# Shaping a minibinder's interface with ribosomal protein bL17

The target was large ribosomal subunit protein bL17 from Acidimicrobiia: MPGRPSKSRRLGGSAAHQRSMLANLVASLVAAESIVTTEAKAKAMQPVAEKLITKARKGGLHNHRQIVAFLNDREIADKLISDIGPRYANRAGGCTRILRVGPRYGDNAPMVRIELV

The starting design was a minibinder of 86 residues: HEIEKTQAYKEVREFLKKLLQMLLDFFGPDDDSSNEQKKFVFKFFVELDGPKDDMEEDIKEAYRYAIENADELFEELKKEIEEENQ

Here is the predicted structure of the unmutated complex.
């Protein structure tokens, strides 16, 4: 196909796209409270999840708006704010843990369980 | 390095700087995450965005270079962002 306009550049994802990837990982953790994933994904999402839980624990309109804006999923944000935040009201960090599950047999990917404490 | 002078690298670097700005804004000044944890999150996204089949070859090479030098790139971009916020 001569003259195809596929010559235009295509950079990777945008900053908003990367935030959506983080949001989806954390939303899965919030919904299921324990998920199995690769070690790389768990290590990347853990500080983000901890920060969102801290915002939910501190509360207030400002923190509420930041949680909703980041997750872009009202039901997950509501669970985080109404249930998980109060659940950890007396805990300063350390609301998640990563447990080794072991390598996935086919490709030996290092798998872990990340869960709410 | 000569790749750092290319237009492709300048474009990729600017995009990655915006990514790091978003991460630093999210964590905020009262964050208890370590610099190393933030660096790991940044590197995860650089690798996820890395070279894709539909990219021009010069953009792919720019991503490979950024991945190989991600630790140094993180520190450089973080310093630039902090200096711009003064």
């Amino acid at each position: 196909m001569p003259g195809r306009p596929s010559k235009s550049r295509r950079l990777g994802g945008s900053a908003a796209h990367q935030r959506s990837m983080l949001a989806n990982l954390v939303a899965s953790l919030v919904a299921a409270e324990s998920i199995v994933t690769t070690e790389a994904k768990a290590k990347a999402m853990q500080p983000v999840a901890e920060k969102l839980i801290t915002k939910a624990r501190k509360g207030g309109l400002h923190n509420h708006r930041q949680i909703v804006a980041f997750l872009n999923d009202r039901e997950i944000a509501d669970k985080l704010i109404s249930d998980i935040g109060p659940r950890y009201a007396n805990r300063a960090g350390g609301c998640t843990r990563i447990l080794r599950v072991g390598p996935r047999y086919g490709d030996n990917a290092p798998m872990v369980r990340i869960e709410l404490v | 390095h000569e790749i750092e002078k290319t237009q492709a690298y300048k474009e990729v670097r600017e995009f990655l700087k915006k990514l790091l700005q978003m991460l630093l804004d999210f964590f905020g000044p009262d964050d208890d995450s370590s610099n190393e944890q933030k660096k790991f999150v940044f590197k995860f996204f650089v690798e996820l965005d890395g070279p894709k089949d539909d990219m021009e070859e010069d953009i792919k090479e720019a991503y490979r270079y950024a991945i190989e030098n991600a630790d140094e790139l993180f520190e450089e971009l973080k310093k630039e962002i902090e200096e711009e916020n003064q």

The site on the target combined loops and helices. An early loop carried Arg9, Arg10 and Leu11, followed by a stretch that included Gln18, Met21 and Leu22. Further along, a helical surface placed nonpolar Ala44, Pro47, Val48 and Leu52 among positively charged Lys43, Lys51, Lys55 and Lys58.

All structures and binding changes described here were computed, and none was measured in the lab. Each variant carried two mutations and was compared with the baseline, the best design up to that point. The starting design, which had no reliable placement on the target, was the first baseline.

## The binder's helices and connecting loops

I'd call M22P with D49M neutral for predicted binding. Proline in the binder's first helix risked disrupting the backbone, while methionine removed a negative charge from a loop. Neither design docked convincingly, so contacts could not explain the tie, and the baseline stayed.

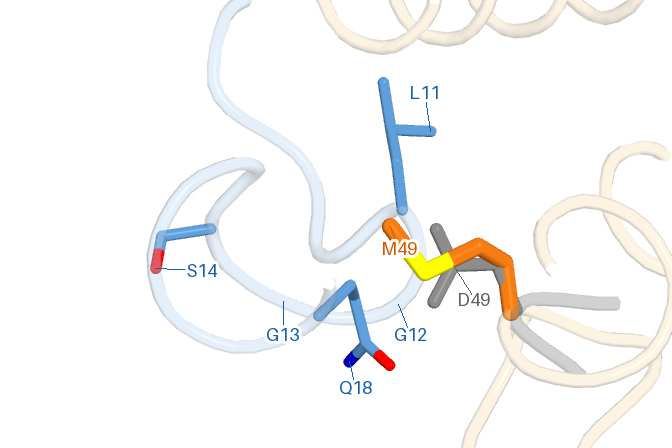
D49M near target Leu11, Gly12 and Gln18, with the old side chain gray, the new one orange and target residues blue. These views use one predicted model apiece and draw its polar contacts as dashes; the text follows the consensus of the predictions, so the two can differ.

The F26W and D58A variant was predicted to associate less readily than the baseline. It enlarged an aromatic ring in the first helix and removed a carboxylate from the third. With no dependable pose, the cause of the decline remained open.

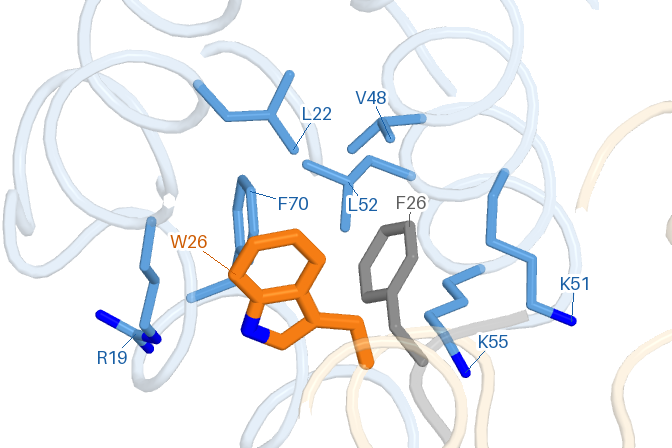
F26W beside target Val48, Lys51, Leu52 and Phe70.

F40K with F45I was worth a look, because it impaired computed binding. The second helix gave up two aromatic rings, one for a positive charge and one for a smaller, branched side chain. Placement remained uncertain, and neither mutation could be blamed alone.

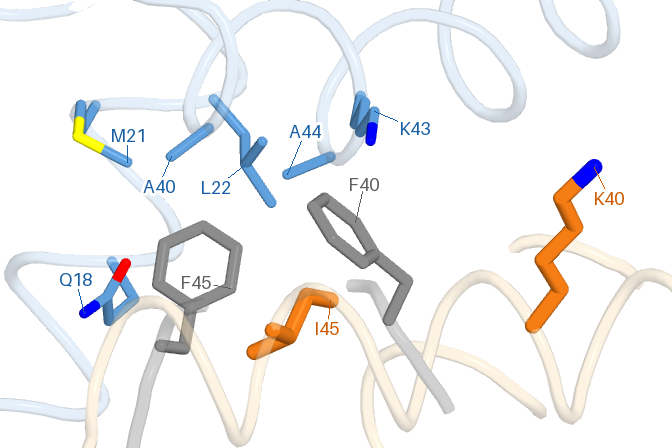
F45I and F40K with target Gln18, Leu22, Lys43 and Ala44.

The F15L and F26I variant, modelled with the target, was seemingly no different as a binder. Both first-helix positions stayed hydrophobic but lost their rings. A tie between two poorly placed designs said little about what either position needed, and the pair was not kept.

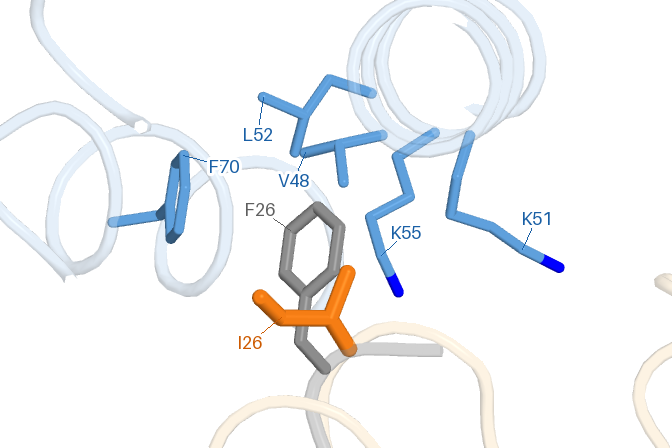
F26I with target Val48, Leu52, Lys55 and Phe70.

I'd count F26L with F27H as a loss for predicted binding. Neighbouring phenylalanines in the first helix became a smaller leucine and a more polar histidine. Reduced hydrophobic surface may have mattered, though there were no trustworthy contacts to confirm it.

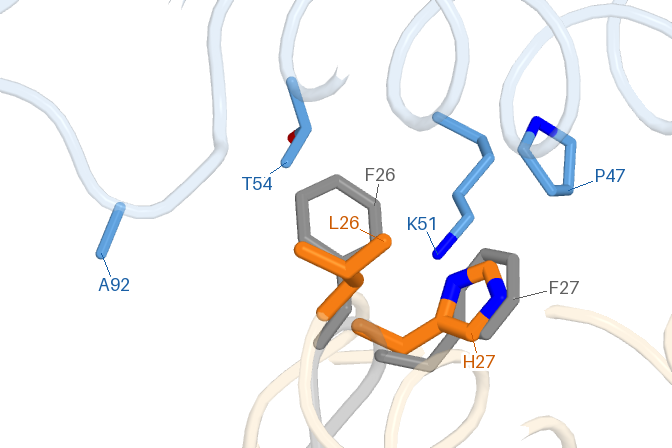
F26L and F27H near target Pro47, Lys51 and Thr54, with the old binder laid onto the new pose.

With S33V and L48D, the binder was expected to associate more readily than the baseline, and it now took a well-defined pose. Its loop residue Val33 rested against target Pro47, a nonpolar pairing better suited to valine than to serine. Asp48, in the second helix, only grazed target His17 and Gln18. Either the added packing or the removal of an awkward leucine could have helped. Both mutations entered the baseline.

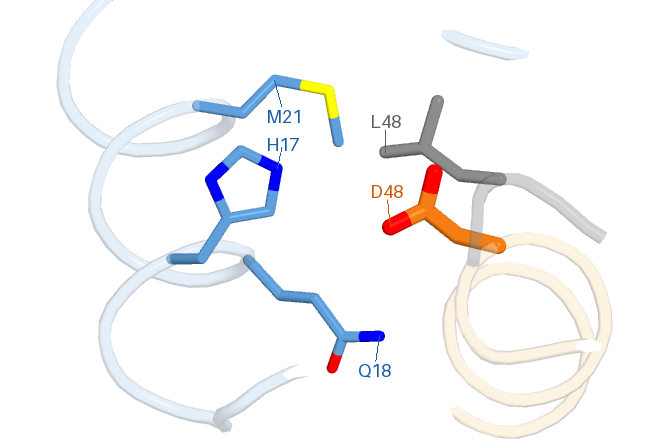
L48D beside target His17, Gln18 and Met21.

## The target's lysine-rich helices and early loop

The D30W and D32Y pair deserved attention, because it sharply impaired predicted binding. In the baseline, binder Asp30 formed salt bridges with target Lys51 and Lys58, while Asp32 paired with Lys51 and hydrogen-bonded to Thr54. Bulky aromatics removed both charges from this loop, and the pose became uncertain, plausibly through lost charge pairing, crowding or both.

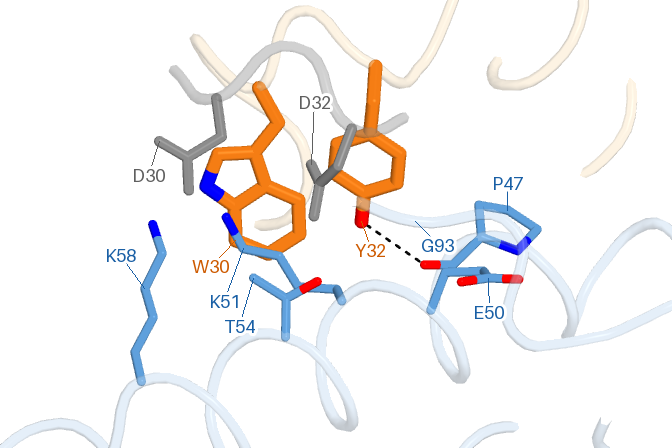
D32Y and D30W near target Lys51, Thr54 and Lys58.

Modelled in complex, the F26M and D32Q variant appeared a far weaker binder. Binder Phe26 had nestled among target Val48, Lys51, Leu52, Lys55 and Phe70, where even the lysines offered nonpolar stems. Flexible methionine may have replaced that flat ring poorly, and glutamine could not reproduce Asp32's salt bridge. No reliable pose remained.

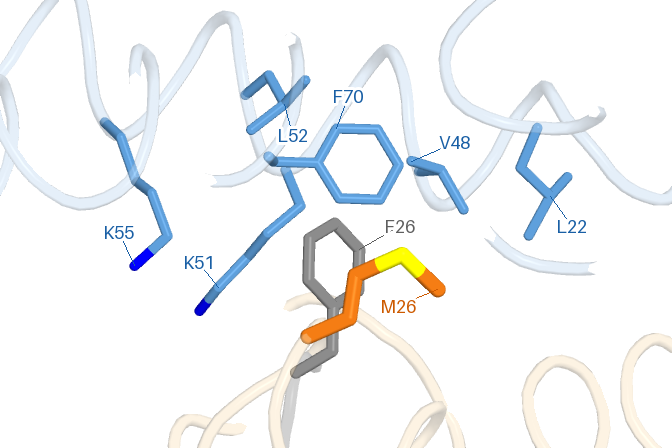
F26M among target Val48, Lys51, Leu52 and Phe70.

I'd call F40E with F44V a loser for predicted binding. On the second helix, Phe40 had lain against target Lys43 and Ala44, whereas glutamate found no lasting partner. Binder Phe44 had reached target Met21, Leu22, Lys41 and Ala44, but valine kept only Ala44, suggesting it was too short to span the patch. Elsewhere, binder Met22 gained target Arg19, while Asp30 and Asp32 lost their salt bridges to Lys51.

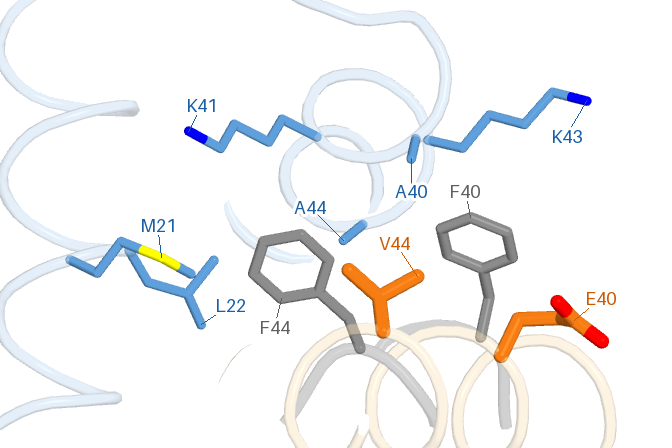
F44V and F40E with target Met21, Leu22, Lys43 and Ala44.

The E11L and Y63N variant was computed to associate about as readily as the baseline. In the first helix, Glu11's salt bridge to target Arg9 gave way to a faint contact with target Leu11. In the third, asparagine lost Tyr63's packing against that same leucine. Other contacts rearranged, including a new backbone hydrogen bond between binder Phe44 and target Gln18, which perhaps compensated. Neither mutation was kept.

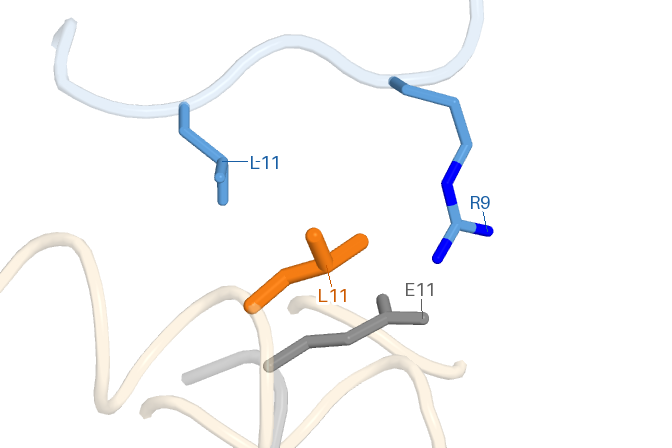
E11L beside target Arg9 and Leu11.

F26A with V41L merited a look, because it greatly weakened modelled binding. Alanine stripped away the ring that had filled the patch around target Val48 and Phe70. Leucine added bulk where the second helix's Val41 had met target Ala44. A cavity at one position or crowding at the other could explain why the binder no longer docked reliably.

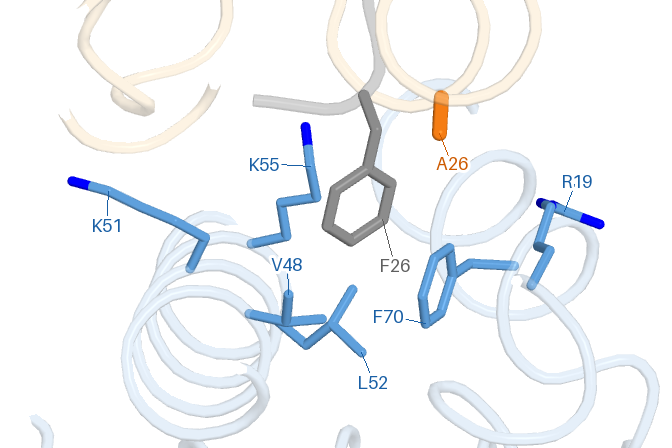
F26A facing target Val48, Leu52, Lys55 and Phe70.

## Around target Gln18 and the neighbouring patches

The V41D and D48Y variant, as modelled, seemed a much weaker binder. Aspartate put a charge where valine had touched nonpolar target Ala44, and burying an unpaired charge is generally costly. Tyrosine put a large ring where binder Asp48 had only brushed target His17 and Gln18. The pose became too uncertain to show which mattered more.

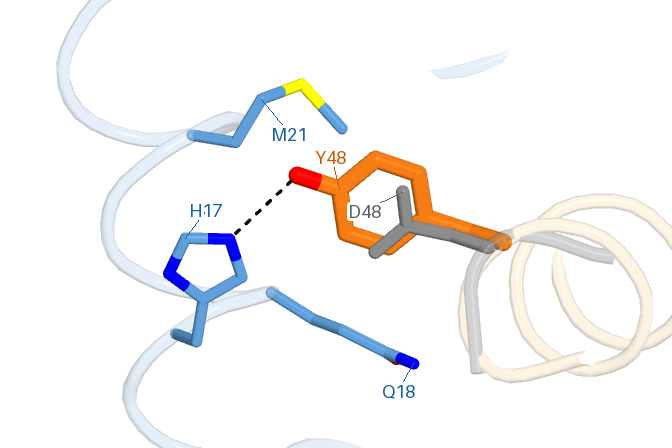
D48Y near target His17, Gln18 and Met21.

I'd judge F27D with D49N a setback for predicted binding. Binder Asp27 kept the backbone hydrogen bond to target Lys51 and added a salt bridge, but surrendered Phe27's packing against Pro47, Val48 and Lys51. Binder Asn49 preserved hydrogen bonds to target Gln18 and the Gly13 backbone, yet lost packing against Gly12 and Gln18. The new charge pair apparently did not repay the lost packing.

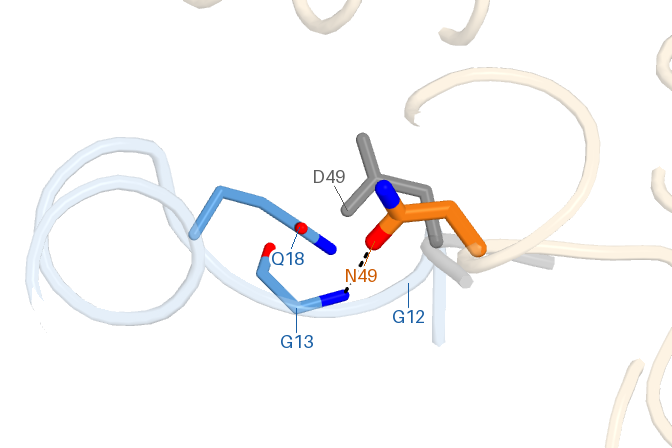
D49N with target Gly12, Gly13 and Gln18.

Carrying D32G and K52F, the binder was predicted to associate about as readily as before. Glycine dropped Asp32's links to target Lys51 and Thr54, while Phe52 reached target His17 from a loop position where lysine had been unengaged. The pose shifted, and binder Asp30 also lost its bridge to Lys51. Asp32 thus seemed dispensable, at least alongside Phe52, but the baseline stayed.

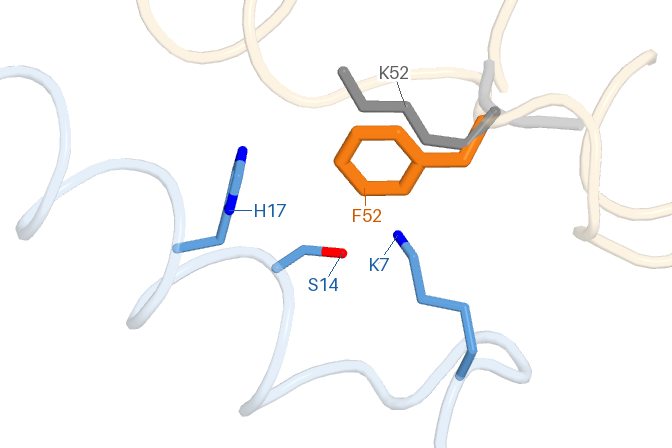
K52F near target Lys7, Ser14 and His17, with the old binder laid onto the new pose.

F15Y with V41Y was worth examining, because it severely impaired computed binding. Binder Phe15 had sat against target Leu11 and Gly12, and Val41 against Ala44. One gained a hydroxyl and the other a whole phenol ring, and the defined pose disappeared. Together with the leucine and aspartate variants, this suggested that position 41 suited a compact nonpolar residue, although it was never changed alone.

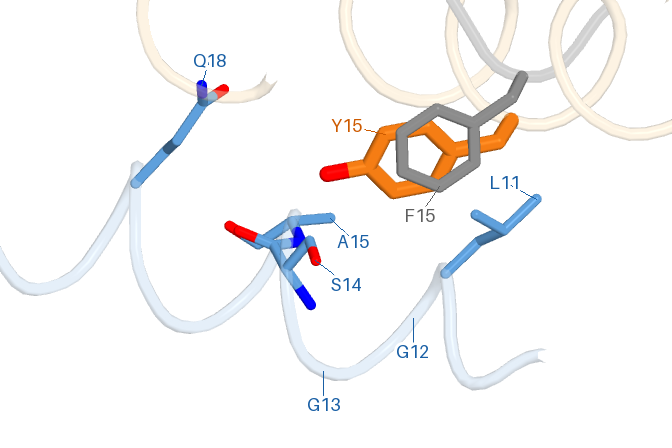
F15Y beside target Leu11, Gly12, Ala15 and Gln18.

The F45I and M55I variant, modelled on the target, was seemingly a stronger binder and became the baseline. Ile45 retained phenylalanine's packing against target Gln18 and Leu22, though not its backbone hydrogen bond to Gln18. In the following loop, Ile55 settled against target Arg10, which methionine had only skimmed, and binder Phe15 gained target Ala15. Firmer loop packing may have helped. F45I had earlier fared worse alongside F40K, a reminder that a pair's result need not apply to each member.

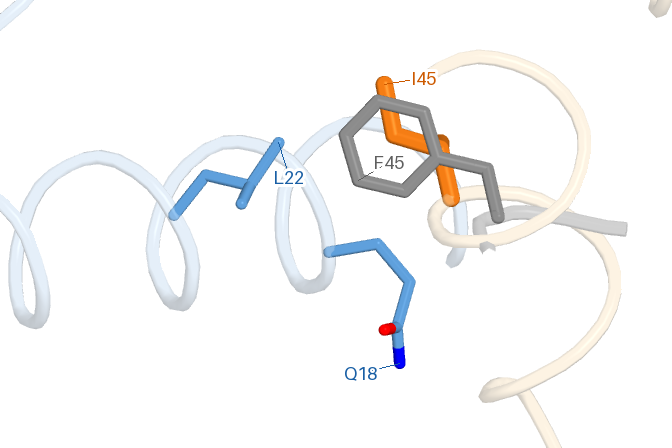
F45I against target Gln18 and Leu22.

## The binder's second helix and the loop beyond

I'd call F40D with D48N neutral for predicted binding. Binder Phe40 had now been touching target Ala40, Lys43 and Ala44, and Asp48 had been leaning on Met21. Neither replacement held a steady contact, although binder Val41 gained target Val48. The ring at position 40 therefore looked nonessential in this setting. The pair was not carried forward.

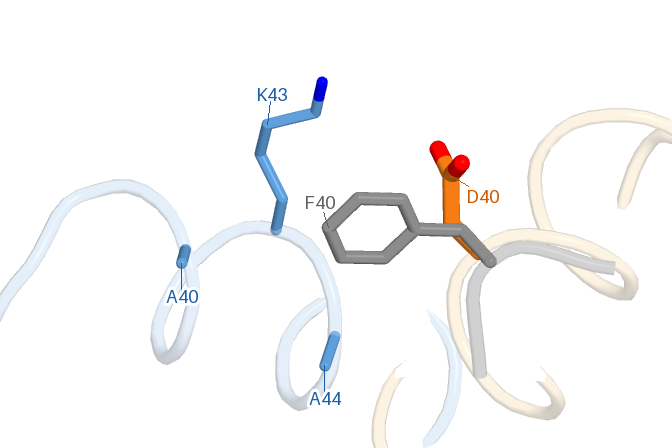
F40D near target Ala40, Lys43 and Ala44.

The D48S and E56S variant was predicted to associate far more readily than the baseline, and replaced it. Ser48 kept the contact with target Met21 without placing a charge beside it. In the loop, Glu56 had hardly reached target Arg4 and Lys7, whereas Ser56 fitted against Ser8 and hydrogen-bonded to Arg10. Binder Ile55 lost Arg10, but Phe15 gained target Gln18, Ile45 gained Arg19, and Asp49 hydrogen-bonded to Ser20. The smaller side chains may have allowed closer seating, though their contributions could not be separated.

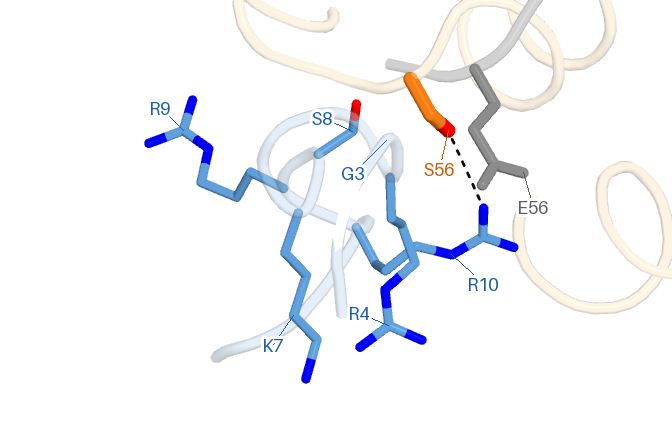
E56S with target Arg4, Lys7, Ser8 and Arg10.

## The interface as a whole

The best design overall was this one: HEIEKTQAYKEVREFLKKLLQMLLDFFGPDDDVSNEQKKFVFKFIVESDGPKDDISEDIKEAYRYAIENADELFEELKKEIEEENQ

It differed from the start by S33V, F45I, L48S (by way of aspartate), M55I and E56S. Its predicted binding was far better, and its interface was modelled with confidence.

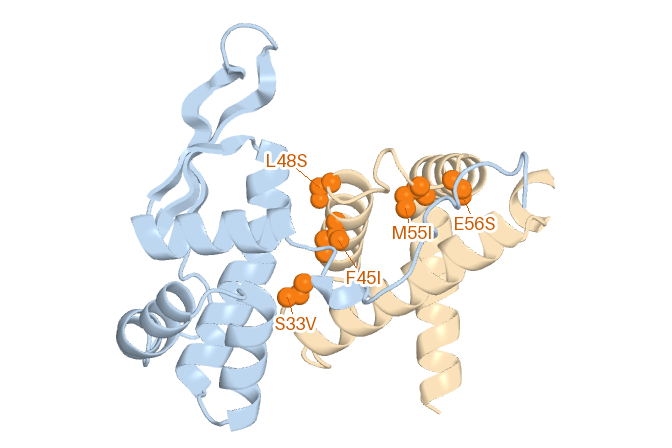
The final complex, with the target pale blue, the binder pale orange and side chains that differ from the start as orange spheres.

The predictions favored aromatic packing on the target's helical face. Binder Phe26 covered the patch around target Val48, Leu52 and Phe70, Phe27 and Val33 met Pro47, and Phe44 spanned Met21, Leu22, Leu25 and Ala44. Branched hydrophobic residues completed this surface, with binder Val41 on target Ala44 and Ile45 on Leu22. At the edge, binder Asp30 and Asp32 supplied negative charge for the target's lysines, although Asp32, like Phe40, appeared replaceable in one setting.

Along the target's early loop and around Gln18, the favored design mixed packing with polar contacts. Binder Val12, Phe15 and Ile59 surrounded target Leu11. Binder Glu11 and Asp58 paired with target Arg10, while Asp54 and Ile55 engaged Arg9. Small, uncharged serines suited binder positions 48 and 56, and Asp49 provided hydrogen bonds.

The predictions argued against shrinking the ring at binder position 26 or 44 in the docked design, making position 27 polar, enlarging or charging position 41, and replacing both Asp30 and Asp32 with aromatics. Since mutations came in pairs, each warning remained an inference. Despite the target's many positive charges, the predictions favored acidic residues selectively, where they could reach a lysine or arginine without displacing nonpolar packing.